The target is a barstar family protein from Cypionkella sp.

Target sequence: MKTQADIQATRPAIQIEIKGASISSIAGFYREINRVFMAGEDWVLGDSLDALSDMLYGGYGVAAGGGAVVILWSDMAQSRAALGVEATRGWLLAKLNTPGKFDRVAVQAQLDALERGDGPSYFAIIESIFAEHPRFQIVQA

Starting minibinder: QIINVKASIAFARPLAFVREYAKSVKLEEDEEYLVRVQDEDNPGKVFDYELRLHDGKLHIGPLGKR

Predicted starting complex, target first:
């Protein structure tokens, strides 16, 4: 006979799929994130890395349950390519063109590092954000 | 457009407050709002959120360094 603690420890993880072939841009990534993680919500998560991090911290969407989540990321290589250096450059340039909203020195340094090959792509930043929340396990498919 | 709000948000996530606040006010379709929440219980703590109504759905996102 299992104890209450044993029963809770064996609860199955939630399994979801990110369809990587549908991600052709940063905007497309957030559309897929909203489709998969926010389906049960009556509002839309904003298109930013801070919003992604906030969602993975928990309390709403798929993360509301508090349990482990297995993410099957199909065609992940296609997502990585779509969110590569060119998309990242465009993102950073857009931030530089938004007066007063971002630290221009920090954004320029980030862009300079990207151009040298020393800075992370947008996809690499996404990966690091997921890694900060170990309850979410990405499985490349 | 900037909206400044002071709230006691102890034990609650600021996003939950912003979501409920957005339902209590009339937003113009496709207008961008910066909602700045100052936590009354933690002086110096300010949480910024981008808010927009689009096709009858509320779009909410925290605004941070990234």
């Amino acid at each position: 006979m299992k104890t209450q603690a044993d029963i809770q420890a064996t609860r199955p993880a939630i399994q979801i799929e990110i369809k990587g072939a549908s991600i052709s841009s940063i905007a497309g990534f957030y559309r897929e994130i909203n489709r998969v993680f926010m389906a049960g919500e009556d509002w839309v998560l904003g298109d930013s890395l801070d919003a992604l991090s906030d969602m993975l911290y928990g309390g709403y969407g798929v993360a509301a349950g508090g349990g482990a989540v297995v993410i099957l990321w199909s065609d992940m290589a296609q997502s990585r390519a779509a969110l590569g250096v060119e998309a990242t450059r465009g993102w950073l340039l857009a931030k530089l063109n938004t007066p007063g909203k971002f630290d221009r020195v920090a954004v320029q340094a980030q862009l300079d590092a990207l151009e040298r090959g020393d800075g992370p792509s947008y996809f690499a930043i996404i990966e690091s954000i997921f890694a900060e929340h170990p309850r979410f396990q990405i499985v490349q498919a | 457009q900037i909206i400044n709000v002071k709230a006691s948000i102890a034990f609650a996530r600021p996003l939950a407050f912003v979501r409920e606040y957005a339902k209590s006010v009339k937003l113009e379709e496709d207008e961008e709002y910066l909602v700045r929440v100052q936590d009354e219980d933690n002086p110096g703590k300010v949480f910024d959120y981008e808010l927009r109504l689009h096709d009858g759905k509320l779009h909410i996102g925290p605004l941070g360094k990234r």

All structures and binding outcomes here are computed by a model, not measured.

## Variant 1: positions 16 and 66

What happens when the starting binder receives p.Ala16Pro and p.Arg66Tyr?

Prediction: The variant scores above the start and becomes the current lead. At the binder's tail, Tyr66 gives up arginine's salt bridge to target Glu132 but keeps the backbone hydrogen bonds to Asp50 and Lys95. It lies against target Leu49 and Ile129, as before, and now also Asp50 and Ile125. An aromatic ring plausibly suits this largely nonpolar patch. Binder Pro16 makes no steady contact, though it may share the credit.

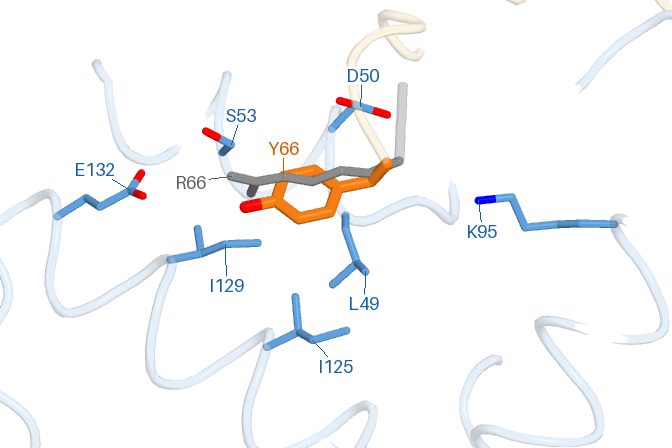
The p.Arg66Tyr swap, old side chain gray and new orange, with target residues including Leu49, Ile125, Ile129 and Glu132 in blue. In every panel, a dashed line is a polar contact in that particular model; the discussion ignores those that don't recur across predictions.

## Variant 2: position 62

How does p.Pro62Ala, in the binder's fourth strand, fare?

Prediction: Predicted binding is improved, and the swap is kept. Binder Pro62 rested against target Asp50, Ala51 and Asp54. Alanine keeps the Asp50 contact and adds a backbone hydrogen bond to target Ser48. Proline has no backbone NH to donate, so restoring one may explain the gain.

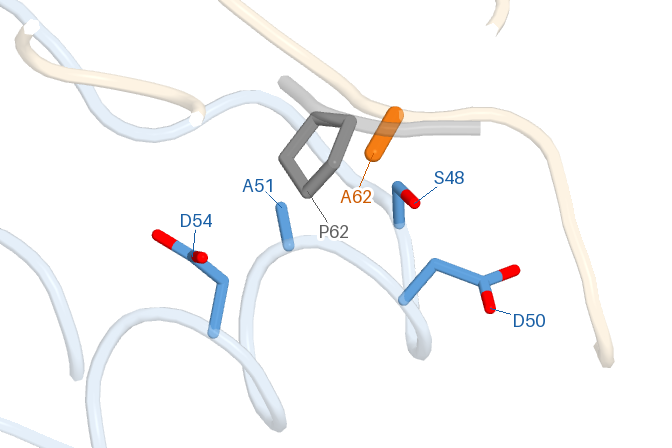
The p.Pro62Ala swap beside target Ser48, Asp50, Ala51 and Asp54.

## Variant 3: position 19

What does p.Arg19Lys do in the binder's first helix?

Prediction: It comes out far behind the current lead in the prediction, so Arg19 stays. The arginine forms a salt bridge with target Asp42 and leans on Trp43. Lysine still touches Trp43 and reaches target Tyr60, but pairs with Glu41 instead. Charge alone seems insufficient: arginine's flat guanidinium group may fit the target's Asp42 and Trp43 better.

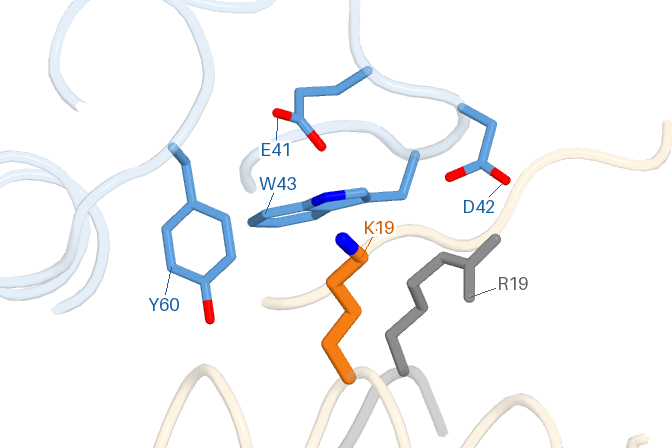
The p.Arg19Lys swap with target Glu41, Asp42, Trp43 and Tyr60.

## Variant 4: position 15

What follows from p.Leu15Ala, one turn earlier in that helix?

Prediction: The swap is predicted to stabilize the complex and is carried forward. Binder Leu15 touched target Trp43, Ala51 and Asp54, whereas alanine sits against Trp43 and Tyr60. Binder Tyr49 now hydrogen bonds to target Asp54, and binder Arg13 pairs its backbone with that of target Gly58. Less bulk may let these neighbours settle in, apparently outweighing losses that include the bond to target Ser48.

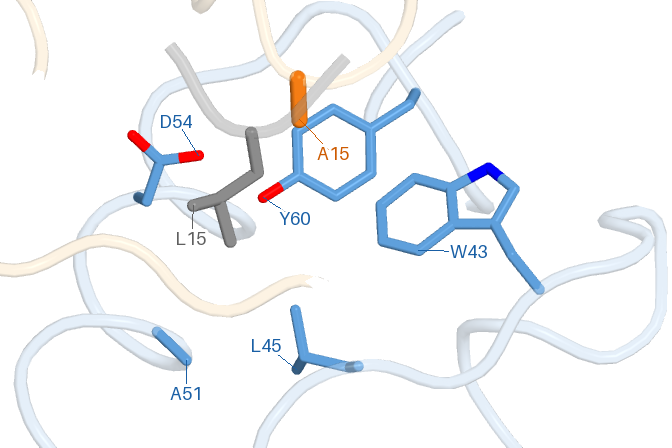
The p.Leu15Ala swap among target Trp43, Ala51, Asp54 and Tyr60.

## Variant 5: position 12

Does adding a hydroxyl through p.Ala12Ser matter?

Prediction: Predicted binding is essentially unchanged, and the current lead stands. In this binder loop, alanine and serine both only graze target Tyr57, Gly58 and Gly59. The hydroxyl finds no steady hydrogen bond partner on the target.

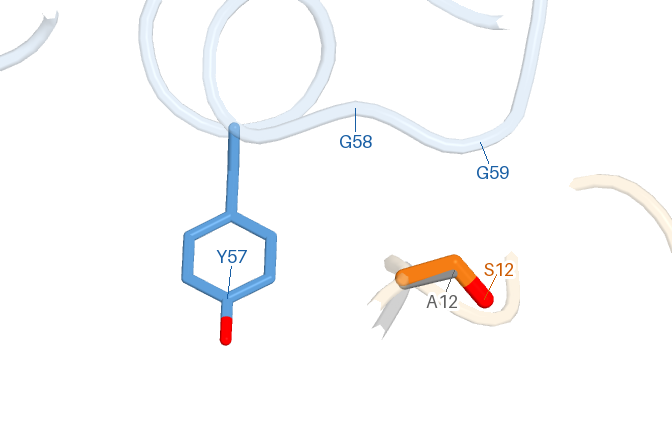
The p.Ala12Ser swap near target Tyr57, Gly58 and Gly59.

## Variant 6: positions 11 and 59

How do p.Phe11Arg and p.His59Ser perform together?

Prediction: They score about level with the current lead and are not adopted. Binder residue 11 only brushes target Tyr57 in either form. Serine loosens histidine's contact with target Val44, while binder Leu58 gains one with target Trp43. The histidine ring appears dispensable, unless the changes offset each other.

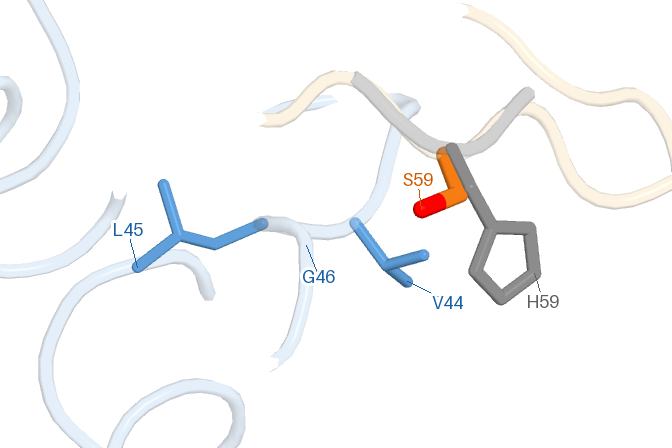
The p.His59Ser swap alongside target Val44, Leu45 and Gly46.

## Variant 7: position 11

And what of p.Phe11Arg alone?

Prediction: The binder is about as likely to bind as before, by the model, and Phe11 remains. Neither side chain does more than skim target Tyr57. Since this swap is neutral alone, p.His59Ser was probably close to neutral too.

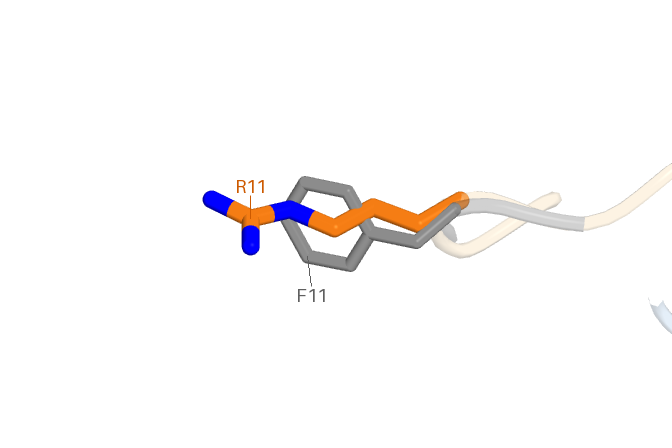
The p.Phe11Arg swap, with no target residue near enough to draw.

## Variant 8: positions 13 and 66

What is the effect of p.Arg13Phe with p.Tyr66Asn?

Prediction: Predicted binding is reduced, and both are dropped. Binder Phe13 lies along target Tyr57, Gly58 and Gly59, but loses the salt bridge to Asp54 and the backbone bond to Gly58. Binder Asn66 hydrogen bonds to target Asp50 and touches Leu49, yet no longer reaches Ile125 or Ile129. The lost charge pair, the lost nonpolar contact or both could be responsible.

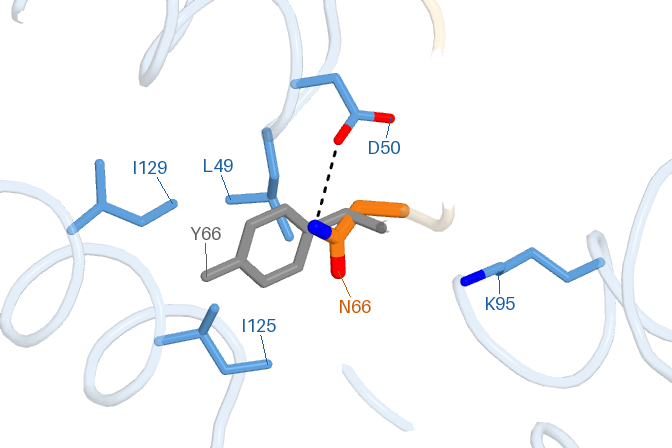
The p.Tyr66Asn swap with target Leu49, Asp50, Ile125 and Ile129.

## Variant 9: positions 11 and 61

Where does pairing p.Phe11Arg with p.Gly61Ala leave the binder?

Prediction: It roughly ties with the current lead, which is retained. Binder Arg11 again stays at the fringe of target Tyr57. The new methyl at binder position 61 brings firmer contact with target Gly46, so there seems to be room for it, but an added contact need not improve predicted binding.

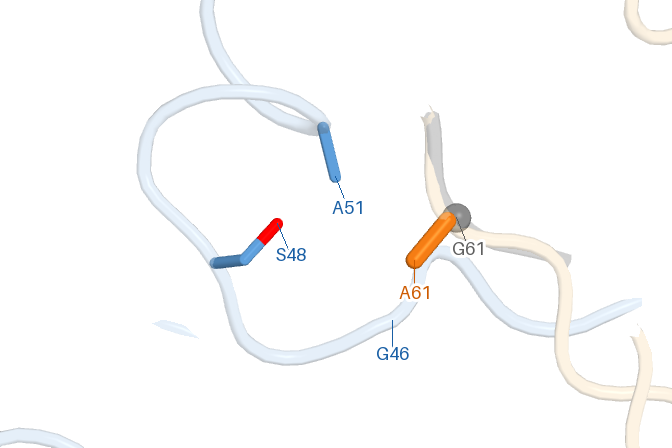
The p.Gly61Ala swap next to target Gly46, Ser48 and Ala51.

## Variant 10: positions 57, 58 and 63

What comes of combining p.Lys57Leu, p.Leu58Lys and p.Leu63Asp?

Prediction: The variant is far less likely to bind, by the model, and is discarded. In the current lead, binder Lys57 touches target Val44, Leu58 pairs with its backbone, and Leu63 lies at the edge of target Asp50. The model cannot place the variant reliably, so its contacts are unknown. A disturbed strand pairing or repulsion between binder Asp63 and target Asp50 is only conjecture.

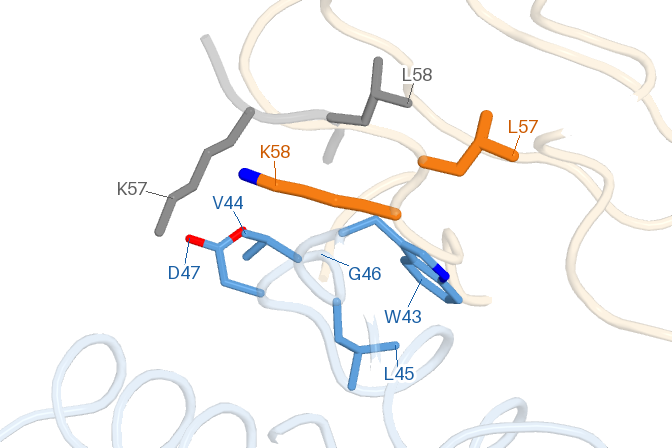
The p.Leu58Lys and p.Lys57Leu swaps, laid onto the earlier design's pose, beside target Trp43 through Asp47.

## Variant 11: positions 13, 15 and 49

How does the binder respond to p.Arg13Glu, p.Ala15Pro and p.Tyr49Phe?

Prediction: It scores far below the current lead, and none is kept. Target Asp54 loses both its salt bridge with binder Arg13 and its hydrogen bond with binder Tyr49, and the incoming glutamate may repel it. Binder Pro15 keeps contact with target Tyr60 but not Trp43. Stripping Asp54 of its polar partners is a likely cause, though no swap is isolated.

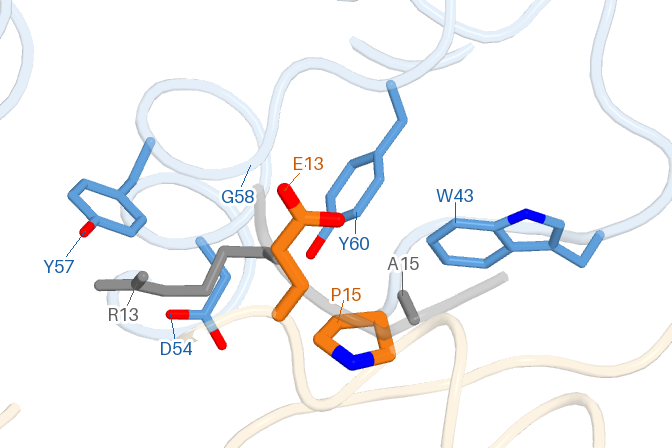
The p.Arg13Glu and p.Ala15Pro swaps with target Trp43, Asp54, Gly58 and Tyr60.

## Variant 12: positions 13, 49 and 64

What do p.Arg13Phe, p.Tyr49Asn and p.Gly64Asn do as a set?

Prediction: They are predicted to destabilize the complex greatly and are set aside. Binder Phe13 again lies along target Tyr57 to Gly59 without engaging Asp54, and the shorter binder Asn49 makes no lasting contact. Binder Asn64 keeps the backbone bond to target Asp50 and also rests against it. Suspicion again falls on the lost bonds to Asp54, although replacing a flexible glycine could contribute.

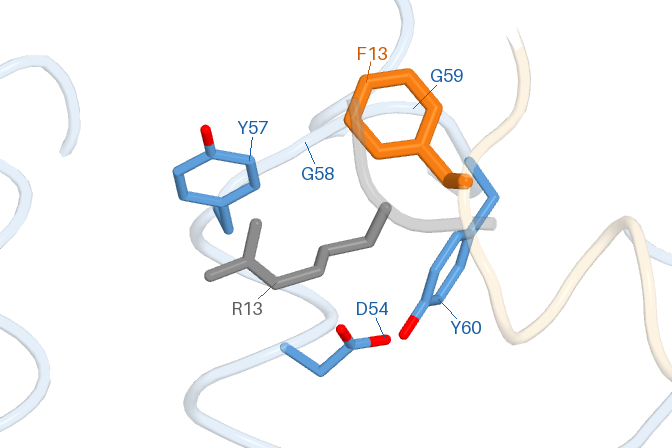
The p.Arg13Phe swap near target Asp54, Tyr57, Gly58 and Gly59.

## Variant 13: positions 15, 63 and 66

How do p.Ala15Val, p.Leu63Met and p.Tyr66Phe compare with the current lead?

Prediction: They come out behind in the prediction and are not taken up. Binder Val15 and Phe66 keep their predecessors' target partners, and Met63 only brushes target Asp50 and Lys101. Binder Pro16 loses touch with target Tyr60, while binder Ala62 gains target Asp50. These small shifts do not clearly explain the decline.

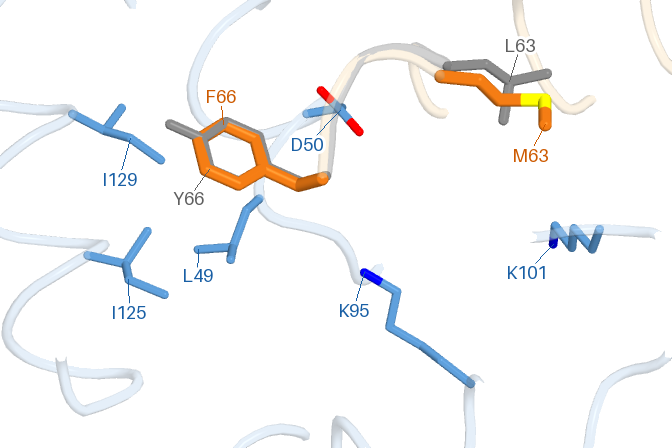
The p.Tyr66Phe and p.Leu63Met swaps among target Leu49, Asp50, Lys101, Ile125 and Ile129.

## Variant 14: positions 16, 32 and 64

What results from p.Pro16Tyr, p.Glu32Ala and p.Gly64Thr?

Prediction: Predicted binding is sharply reduced, so the current lead holds. Binder Tyr16 lacks proline's contact with target Tyr60, and binder Ala32 loses a faint one with target Lys101. Binder Thr64 no longer makes the backbone hydrogen bond to target Asp50. Since asparagine preserved that bond, threonine's branching close to the backbone may distort the loop, but the blame cannot be apportioned.

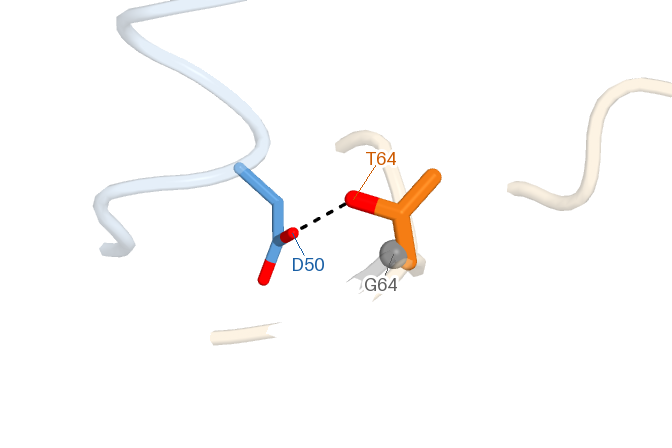
The p.Gly64Thr swap beside target Asp50.

## Variant 15: position 41

Does reversing a charge with p.Asp41Lys make a difference?

Prediction: The variant scores about the same as the current lead and is not retained. Neither residue at this binder loop position makes steady contact with the target, which probably explains why its charge matters so little.

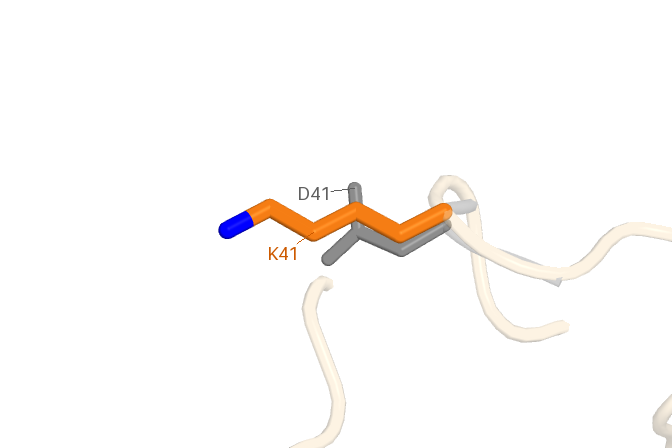
The p.Asp41Lys swap, with no target residue close enough to show.

## Variant 16: positions 12, 38 and 59

What happens with p.Ala12Gly, p.Gln38Ile and p.His59Ser?

Prediction: The variant comes out ahead in the prediction, and all three are kept. Binder Gly12 only skims target Tyr57 to Gly59, as alanine did, and binder residue 38 has no steady contact in either form. Binder Ser59 again sits loosely by target Val44. The new contacts belong to binder Phe11, which now settles against target Gly58, Gly59 and Gly66. A neighbouring glycine may give it that freedom, though no variant isolates this swap.

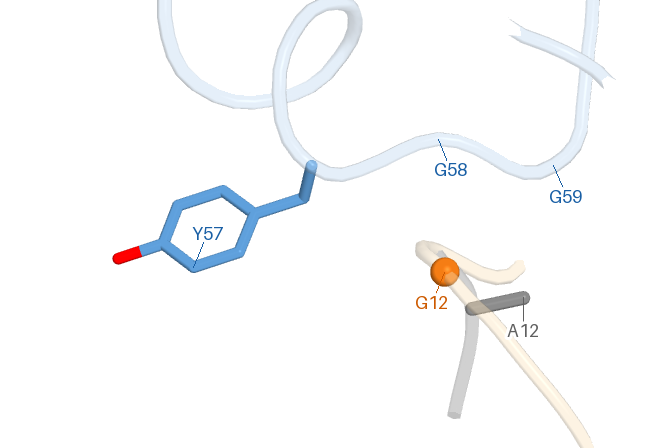
The p.Ala12Gly swap near target Tyr57, Gly58 and Gly59.

## The resulting design

Variant 16 is the best overall, with predicted binding far above the start. It carries p.Ala12Gly, p.Leu15Ala, p.Ala16Pro, p.Gln38Ile, p.His59Ser, p.Pro62Ala and p.Arg66Tyr.

Final sequence: QIINVKASIAFGRPAPFVREYAKSVKLEEDEEYLVRVIDEDNPGKVFDYELRLHDGKLSIGALGKY

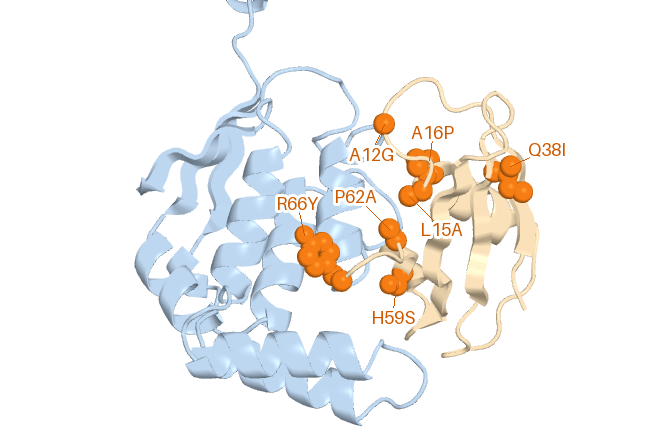
The whole final complex, target pale blue and binder pale orange, with side chains that differ from the start as orange spheres.

## What this target wants

The predictions favor specific partners for the target's acidic residues. Binder Arg19 pairs with target Asp42, and lysine is a poor substitute. Binder Arg13 and Tyr49 engage target Asp54, and every variant replacing them falls behind, though always with other swaps present.

They also favor a close fit around target Trp43 and Tyr60, with a small alanine at binder position 15 and Pro16 beside it. In the binder's strand, Leu58 and Ile60 provide backbone pairing with target Val44 and Gly46, and alanine is preferred to proline at position 62.

In the favored tail, binder Gly64, Lys65 and Tyr66 offer backbone hydrogen bonds to target Asp50, while the aromatic ring covers target Leu49, Ile125 and Ile129. Another ring, binder Phe11, lies on the target's glycine-rich loop in the design carrying binder Gly12.

The clearest things to avoid in the binder are Lys19, Leu15 and Pro62, each judged by a single swap. Combined swaps also argue, less firmly, against an acidic or aromatic residue at 13, tyrosine at 16, threonine at 64, asparagine at 66, and rearranging the charges at 57, 58 and 63 together.